Designing a minibinder against a Flavobacteriaceae DUF1018 domain-containing protein

How can a small protein cover a greasy patch that is surrounded by charge? This site on a DUF1018 domain-containing protein from Flavobacteriaceae mixes leucines and aromatic rings with acidic and basic side chains, mostly on helices. Burying nonpolar surface is generally favorable, but taking water away from a charged group is costly unless it finds a new partner.

The target sequence is: MATTRKLMTLFSKYGIDEKQRHELIYAWTSGRTQSSKDLLSIEIDELCEKLDNDYRYRTNLDANTELAKRKLRSEVLTIAQRTGIHNPNDWKVFNRFMLNSSILKKRLNEYELDELERLVKQFRGIESNYSRSAAKAGTKAYFHSKGLPKPNFN

The starting binder, 69 residues long, is: SPEEEEEELRRLYEAVRGSPRLGPFAENFYRSAMEELREAIERGDRRAVKRILANALIIMSVALDAVQR

Folding the sequences together gives this model.
Amino acid sequence: MATTRKLMTLFSKYGIDEKQRHELIYAWTSGRTQSSKDLLSIEIDELCEKLDNDYRYRTNLDANTELAKRKLRSEVLTIAQRTGIHNPNDWKVFNRFMLNSSILKKRLNEYELDELERLVKQFRGIESNYSRSAAKAGTKAYFHSKGLPKPNFN
Amino acid sequence: SPEEEEEELRRLYEAVRGSPRLGPFAENFYRSAMEELREAIERGDRRAVKRILANALIIMSVALDAVQR
Repeated sequence: MATTRKLMTLFSKYGIDEKQRHELIYAWTSGRTQSSKDLLSIEIDELCEKLDNDYRYRTNLDANTELAKRKLRSEVLTIAQRTGIHNPNDWKVFNRFMLNSSILKKRLNEYELDELERLVKQFRGIESNYSRSAAKAGTKAYFHSKGLPKPNFN
Repeated sequence: SPEEEEEELRRLYEAVRGSPRLGPFAENFYRSAMEELREAIERGDRRAVKRILANALIIMSVALDAVQR
């Protein structure tokens, strides 16, 4: 059984202000009242259930999307570190690459899920080219992959 | 995405707007929500854009359920 207290807590959670609350109650009661004090027990129960279900649905979607984004961002950073694009002690290098050279030329945290999937493909290609270059003696990637000091060319 | 949520909000509004009792509510609410959304977009406030759309979708969904009762 839901209470008026639970309903008011849900309104506060959604940031529904006093004017919007009166409008929502008016809509829910089909024009009978704007006052939560006038709600029937069944109306309180059903409104609380509706708000809870809509909130849970949306937060579950957001959580799954954020978990997928985290996985893809982690893969990008791992590849960037392996290929010398990212130094965990100095983010300036990675951020400059993302703004100037990444497929959408924006910061890693500004990429949406579908964009991250494309970005990971870019970085996997970079890793592939890096691995071929690292097999050749004298390249910048070769020295990095072997832990040797890089030649000072730029 | 904000674009998909805005489109969903429009569909919900269109579903409610024909109701004699709830149409005026839906129109006033939708207009106010879209004004807030435009202002948040203009100032680049991405968190506000997400919040405005989320709240508007919930409220219009409640209105749609009320129409169907």

All structures and binding effects here are computed predictions, and confirming them would take experiments. Each step makes one or more substitutions in the running best binder, which is initially the starting design.

What does V62M do on the binder's third helix, where valine sits against the target's L24, W28, L47 and K50? The modelled interface is about as good as before, so valine stays. Methionine keeps those neighbors and reaches target L51, but the binder shifts and its R69 loses a salt bridge to target E46, which may offset the gain.

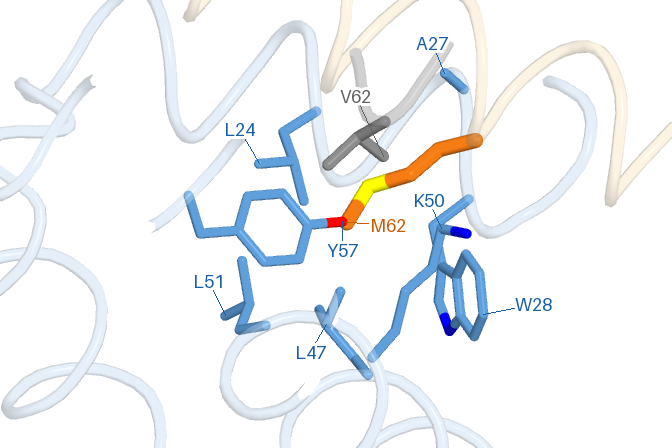
V62M near target L24, W28, L47, K50 and L51, with the old side chain in gray, the new one in orange and the target's residues in blue. Dashes in these pictures mark polar contacts in a single prediction; the text goes by what most predictions agree on, which may be fewer bonds.

What about R21N+V62D, which replaces that valine and a loop arginine hydrogen-bonded to the backbone of target S30? The pair underperforms in silico and is dropped. No reliable bound arrangement emerges. Burying a carboxylate among nonpolar residues is a plausible cause, though losing the arginine could also matter.

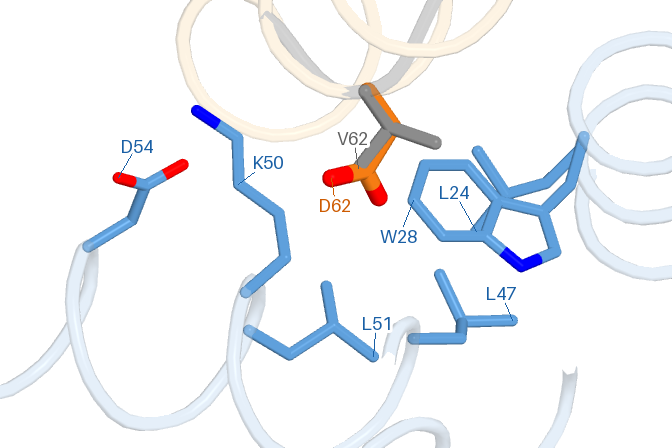
V62D, overlaid on the earlier design's pose, near target L24, W28, L47 and K50.

How does F25R fare on the second helix, where phenylalanine rests on target E23 and A27? It comes out level in silico and is not kept. Arginine forms a salt bridge with target E23 and leans on Y26, apparently trading nonpolar contact for a charge pair of similar worth.

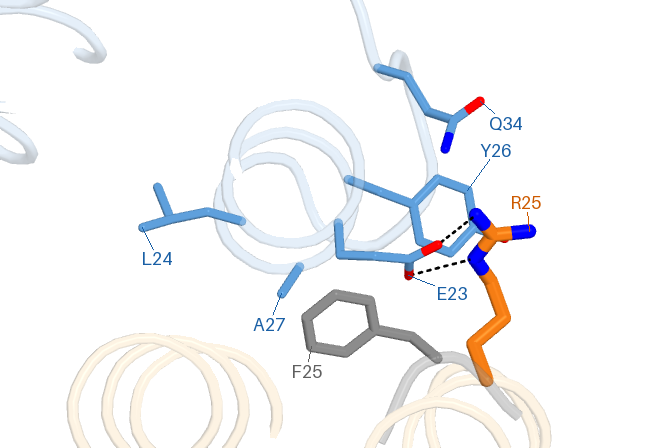
F25R beside target E23, Y26 and A27.

What follows from A48L, at a third-helix alanine with no lasting target contact? The modelled interface is essentially unchanged, and alanine stays. Leucine finds no steady partner either, so its extra nonpolar surface probably goes unused.

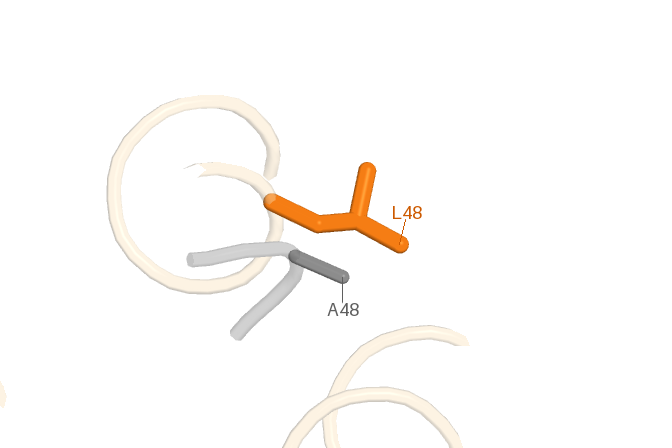
A48L, with no target residue close enough to be drawn.

What happens with F25S+N55Q+D65E, given that the phenylalanine touches target E23 and A27, the asparagine grazes Y14 and G15, and the aspartate meets W28 and pairs with K50? The variant ties with the running best in silico and is set aside. Serine touches target Y26, glutamine hydrogen-bonds to Q20 and the backbone of Y14 and G15, and glutamate keeps the aspartate's partners. The new hydrogen bonds may only compensate for the lost ring.

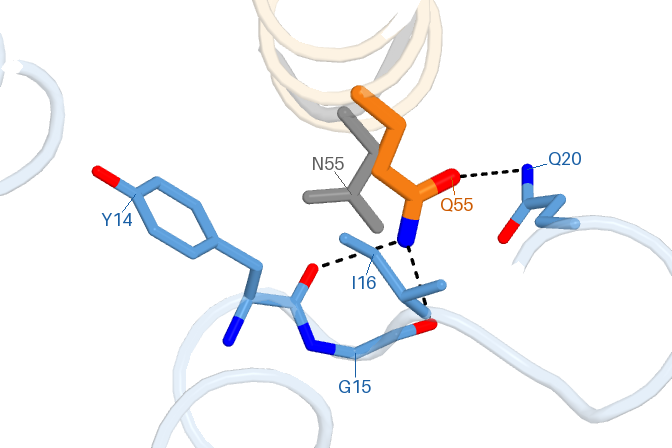
N55Q beside target Y14, G15, I16 and Q20.

How does the design respond to A54M, at a third-helix alanine that only brushes target R58? The modelled interface improves, and this becomes the running best. Methionine lies against target Y55. Its long, flexible side chain probably spans a gap that alanine cannot, and sulfur is a good neighbor for an aromatic ring.

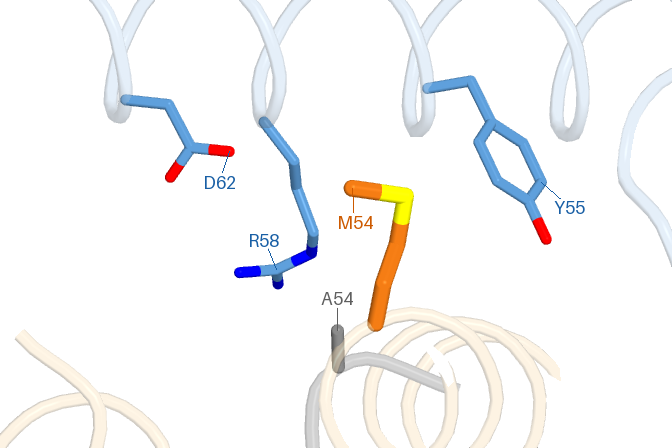
A54M near target Y55, R58 and D62.

What does L57V do one turn along, where leucine rests against target R58? It makes little difference in silico, so leucine remains. Valine touches the same arginine, suggesting that either aliphatic side chain can supply this contact.

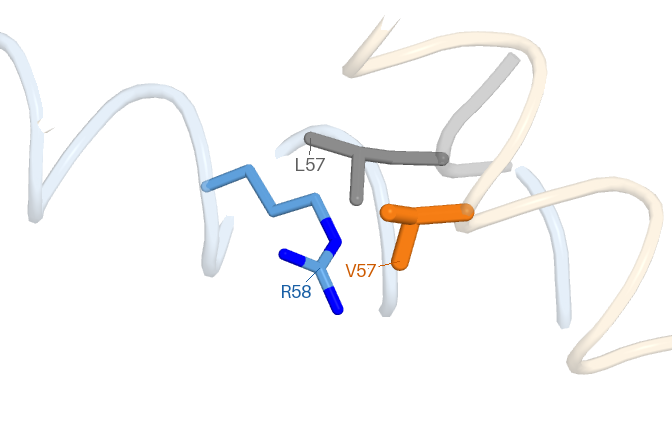
L57V beside target R58.

What comes of I58L+A63Y, where the isoleucine now only skims target L24, L51 and D54, and the alanine skims A27? The pair outperforms the running best in silico, and both are carried forward. Leucine settles against target Y14, D54 and Y55, while tyrosine covers L24 and A27 and hydrogen-bonds to E23. Fuller contact at two loosely fitted positions is the likely reason, but their shares cannot be separated.

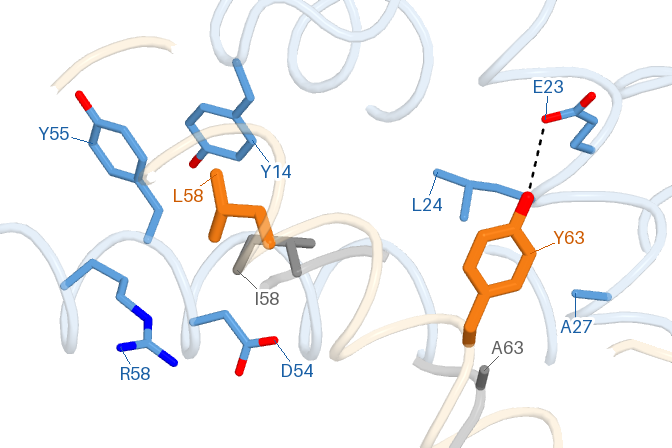
I58L+A63Y among target Y14, E23, L24, A27, D54 and Y55.

What if L57Y puts a ring in place of the leucine touching target R58? The modelled interface improves, and tyrosine joins the running best. It contacts both D54 and R58 of the target, and binder E5 gains a salt bridge to that arginine. A flat ring with a polar tip plausibly suits this charged surface better than leucine or valine does.

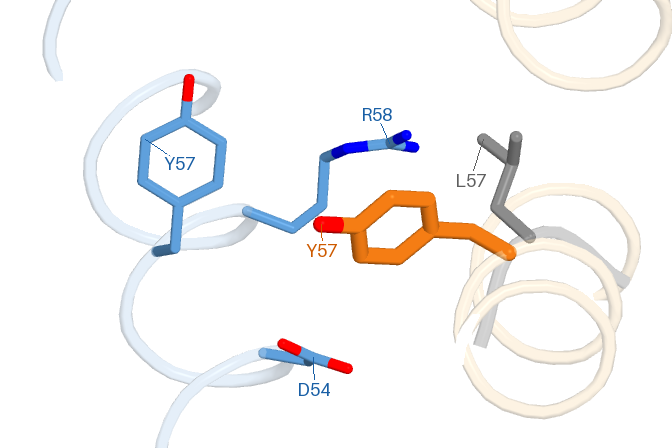
L57Y beside the target's D54, Y57 and R58.

How does Y57L+I59L+Y63M fare, when the old residues touch target D54 and R58, Q20 and L24, and L24 and A27, respectively? It underperforms by a wide margin in silico and is discarded. The binder shifts: position 57 loses target D54, position 59 exchanges Q20 for E23, and position 63 keeps only A27. The salt bridge from binder E5 also goes. Undoing the previous gain probably contributes, though the other substitutions may add to the damage.

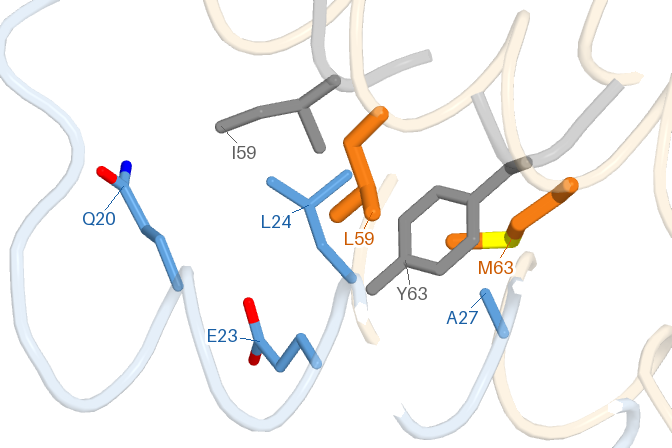
I59L+Y63M near target Q20, E23, L24 and A27.

What is the effect of V62A, trimming the valine that lies against target L24, W28 and L47? The modelled interface deteriorates sharply, so the running best stands. Alanine touches target A27 and W28 as the binder moves into a different position. Losing contact with both leucines may leave this version of the helix poorly seated.

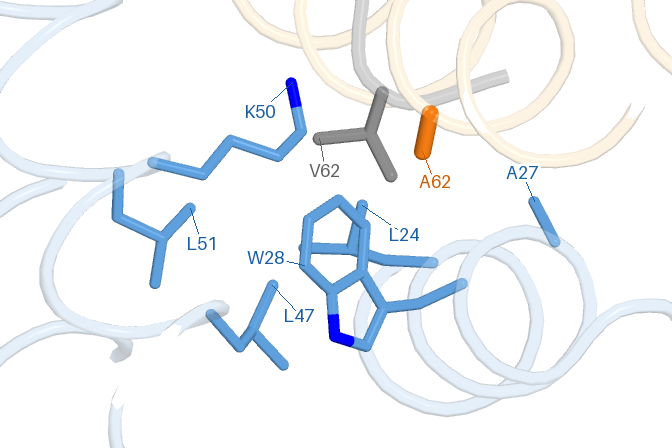
V62A near target L24, A27, W28 and L47.

And R51K+V62A+Y63A, which makes the same trim while replacing an arginine without a steady partner and the tyrosine on target L24 and A27? This combination outperforms the running best in silico, and all three are kept. Lysine hydrogen-bonds to the backbone of target G15, binder A62 touches target W28, and binder A63 hardly reaches target A27. Binder E8 also gains a hydrogen bond to target Y57. Since V62A alone is harmful, its effect depends on one or both companions. Perhaps two small neighbors let the helix settle differently, or the lysine secures it farther along.

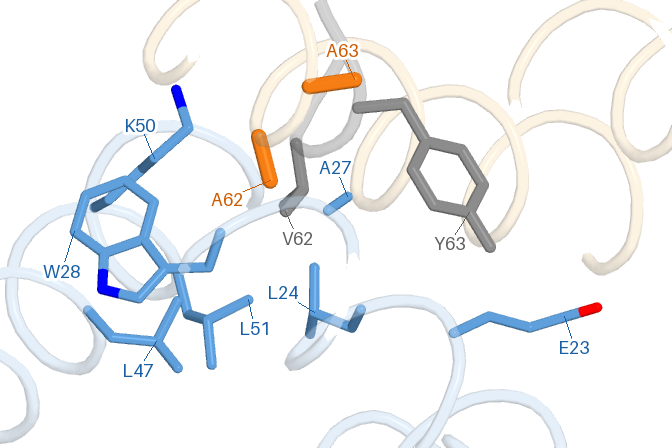
V62A+Y63A near target E23, L24, A27, W28 and L47.

What does S1D do at the binder's tip, where serine lightly touches target T65? The modelled interface holds steady, and serine is retained. Aspartate lies near the like charge of target D114, but a mobile chain end can probably accommodate that.

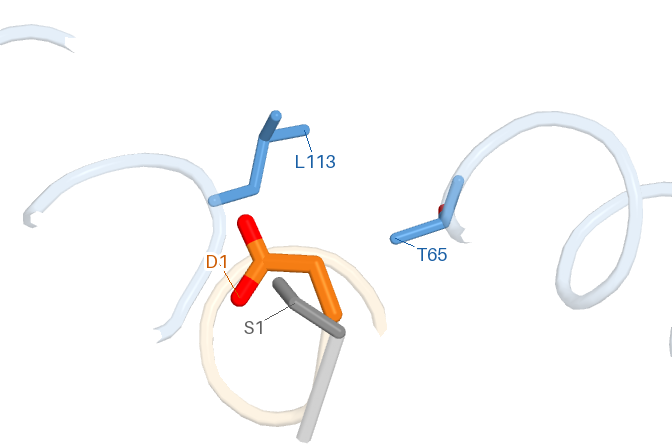
S1D near target T65 and L113.

How about R21Y+A62I, replacing the arginine on target S30 and the alanine on W28? The variant underperforms heavily in silico and is rejected. Tyrosine spreads over target Y26, A27, S30 and G31, and isoleucine reaches L24, W28, L47 and L51. Meanwhile binder E5 loses its salt bridge to target R58, and binder E8 gains one. The added bulk may disturb the fit elsewhere, but the contacts do not clearly explain so large a loss.

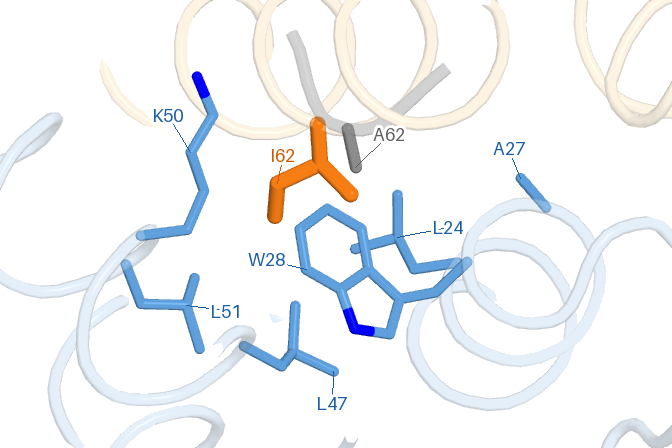
A62I among target L24, W28, L47 and L51.

What results from L22N+A66L, where the loop leucine touches target Y26 and S30 and the alanine touches S30? The modelled interface deteriorates greatly, and neither is kept. Asparagine only grazes target A27 and S30. The new leucine reaches target W28, but binder R69 loses its hydrogen bond to that residue's backbone. Lost nonpolar contact in the loop or crowding at the helix end could be responsible.

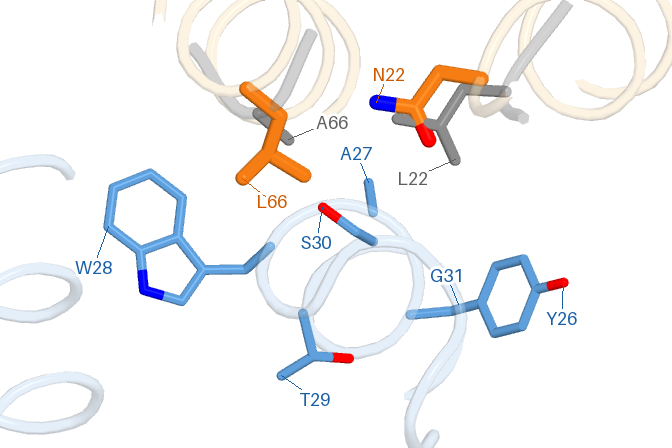
L22N+A66L near target Y26, A27, W28 and S30.

What happens when L58N makes the leucine on target I16 and D54 polar? In silico it underperforms badly, so leucine stays. Asparagine makes only glancing contacts, and binder N55 loses its hydrogen bond to the backbone of target G15. As the side chains are similarly shaped, the likely problem is an amide where nonpolar packing is needed.

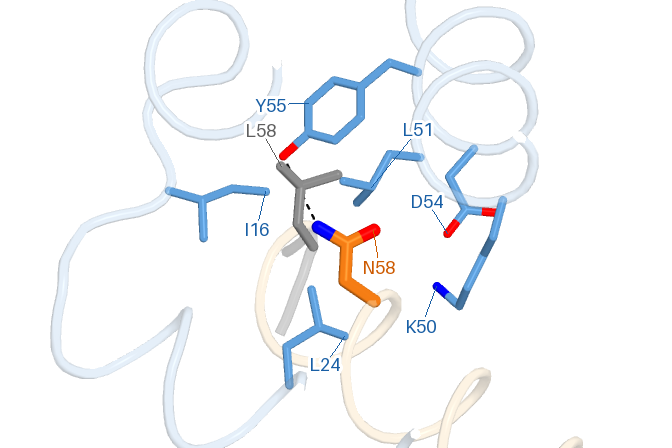
L58N near target I16, L24, K50 and D54.

How does A62D fare on its own, at the alanine beside target W28? The modelled interface deteriorates, and alanine is retained. Aspartate touches target L24 and W28 and lies close to D54. It probably pays both for shedding water and for approaching another negative charge, consistent with the earlier variant carrying aspartate here.

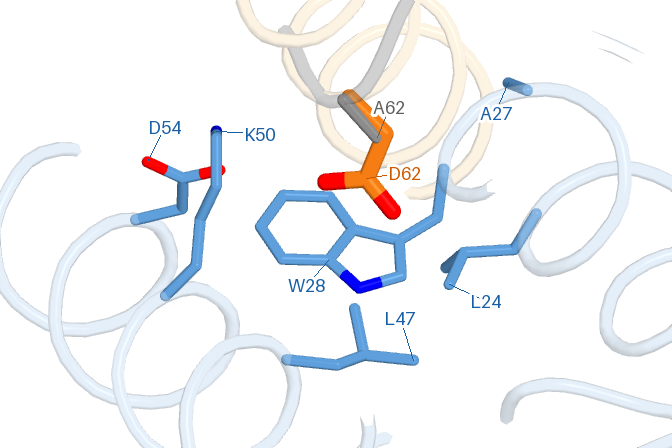
A62D near target L24, W28 and D54.

What does Y57W+A62I do, enlarging the tyrosine on the target's D54, Y57 and R58 and the alanine on its W28? The pair underperforms the running best severely in silico and is dropped. Tryptophan keeps the same partners and isoleucine adds target L24, A27 and K50, but binder E8 loses target Y57 and binder L58 loses target I16. Both variants with isoleucine here fare poorly, which casts suspicion on it, although it is never tested alone.

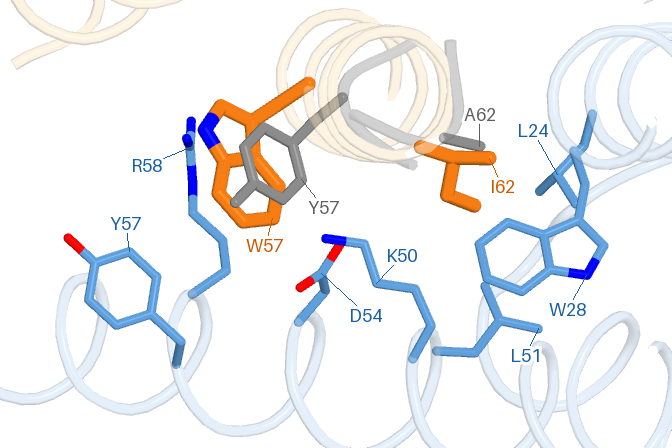
Y57W+A62I among the target's L24, W28, K50, D54, Y57 and R58.

Which design is best overall? It is the one produced by R51K+V62A+Y63A, and it far outperforms the starting design in silico. With position 63 back to alanine, it differs from the start by R51K+A54M+L57Y+I58L+V62A.

Its sequence is: SPEEEEEELRRLYEAVRGSPRLGPFAENFYRSAMEELREAIERGDRRAVKKILMNAYLIMSAALDAVQR

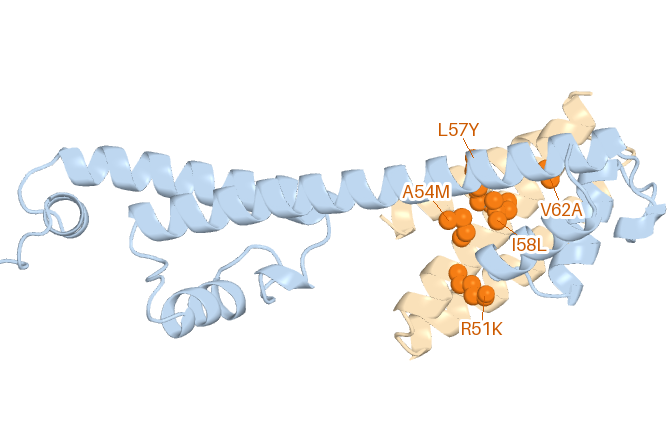
The whole final complex, with the target in pale blue, the binder in pale orange and the side chains that differ from the start as orange spheres.

What, then, does this target want from a binder? The predictions favor an interface carried by the third helix, with methionine at 54 reaching target Y55, tyrosine at 57 lying over target D54 and R58, and nonpolar leucine at 58 against target I16 and D54. Each of these is supported by a single substitution. Binder I59 covers target L24, and binder L22 and F25 meet the region around target Y26, though the first two are never changed alone and position 25 also accepts arginine.

Around this center, the models favor polar side chains with partners. Binder K51 and N55 hydrogen-bond to the backbone of target G15, and binder R69 to that of target W28, while binder E5 and D65 pair with target R58 and K50, respectively.

At binder position 62, facing target W28, the predictions favor a nonpolar residue chosen together with its neighbors. Valine and methionine are comparable in the starting design, and alanine does well only in the company of K51 and A63. They disfavor aspartate at 62, asparagine at 58, and the tested combinations that put isoleucine at 62 or leucine at 66, even where those larger side chains touch more of the target.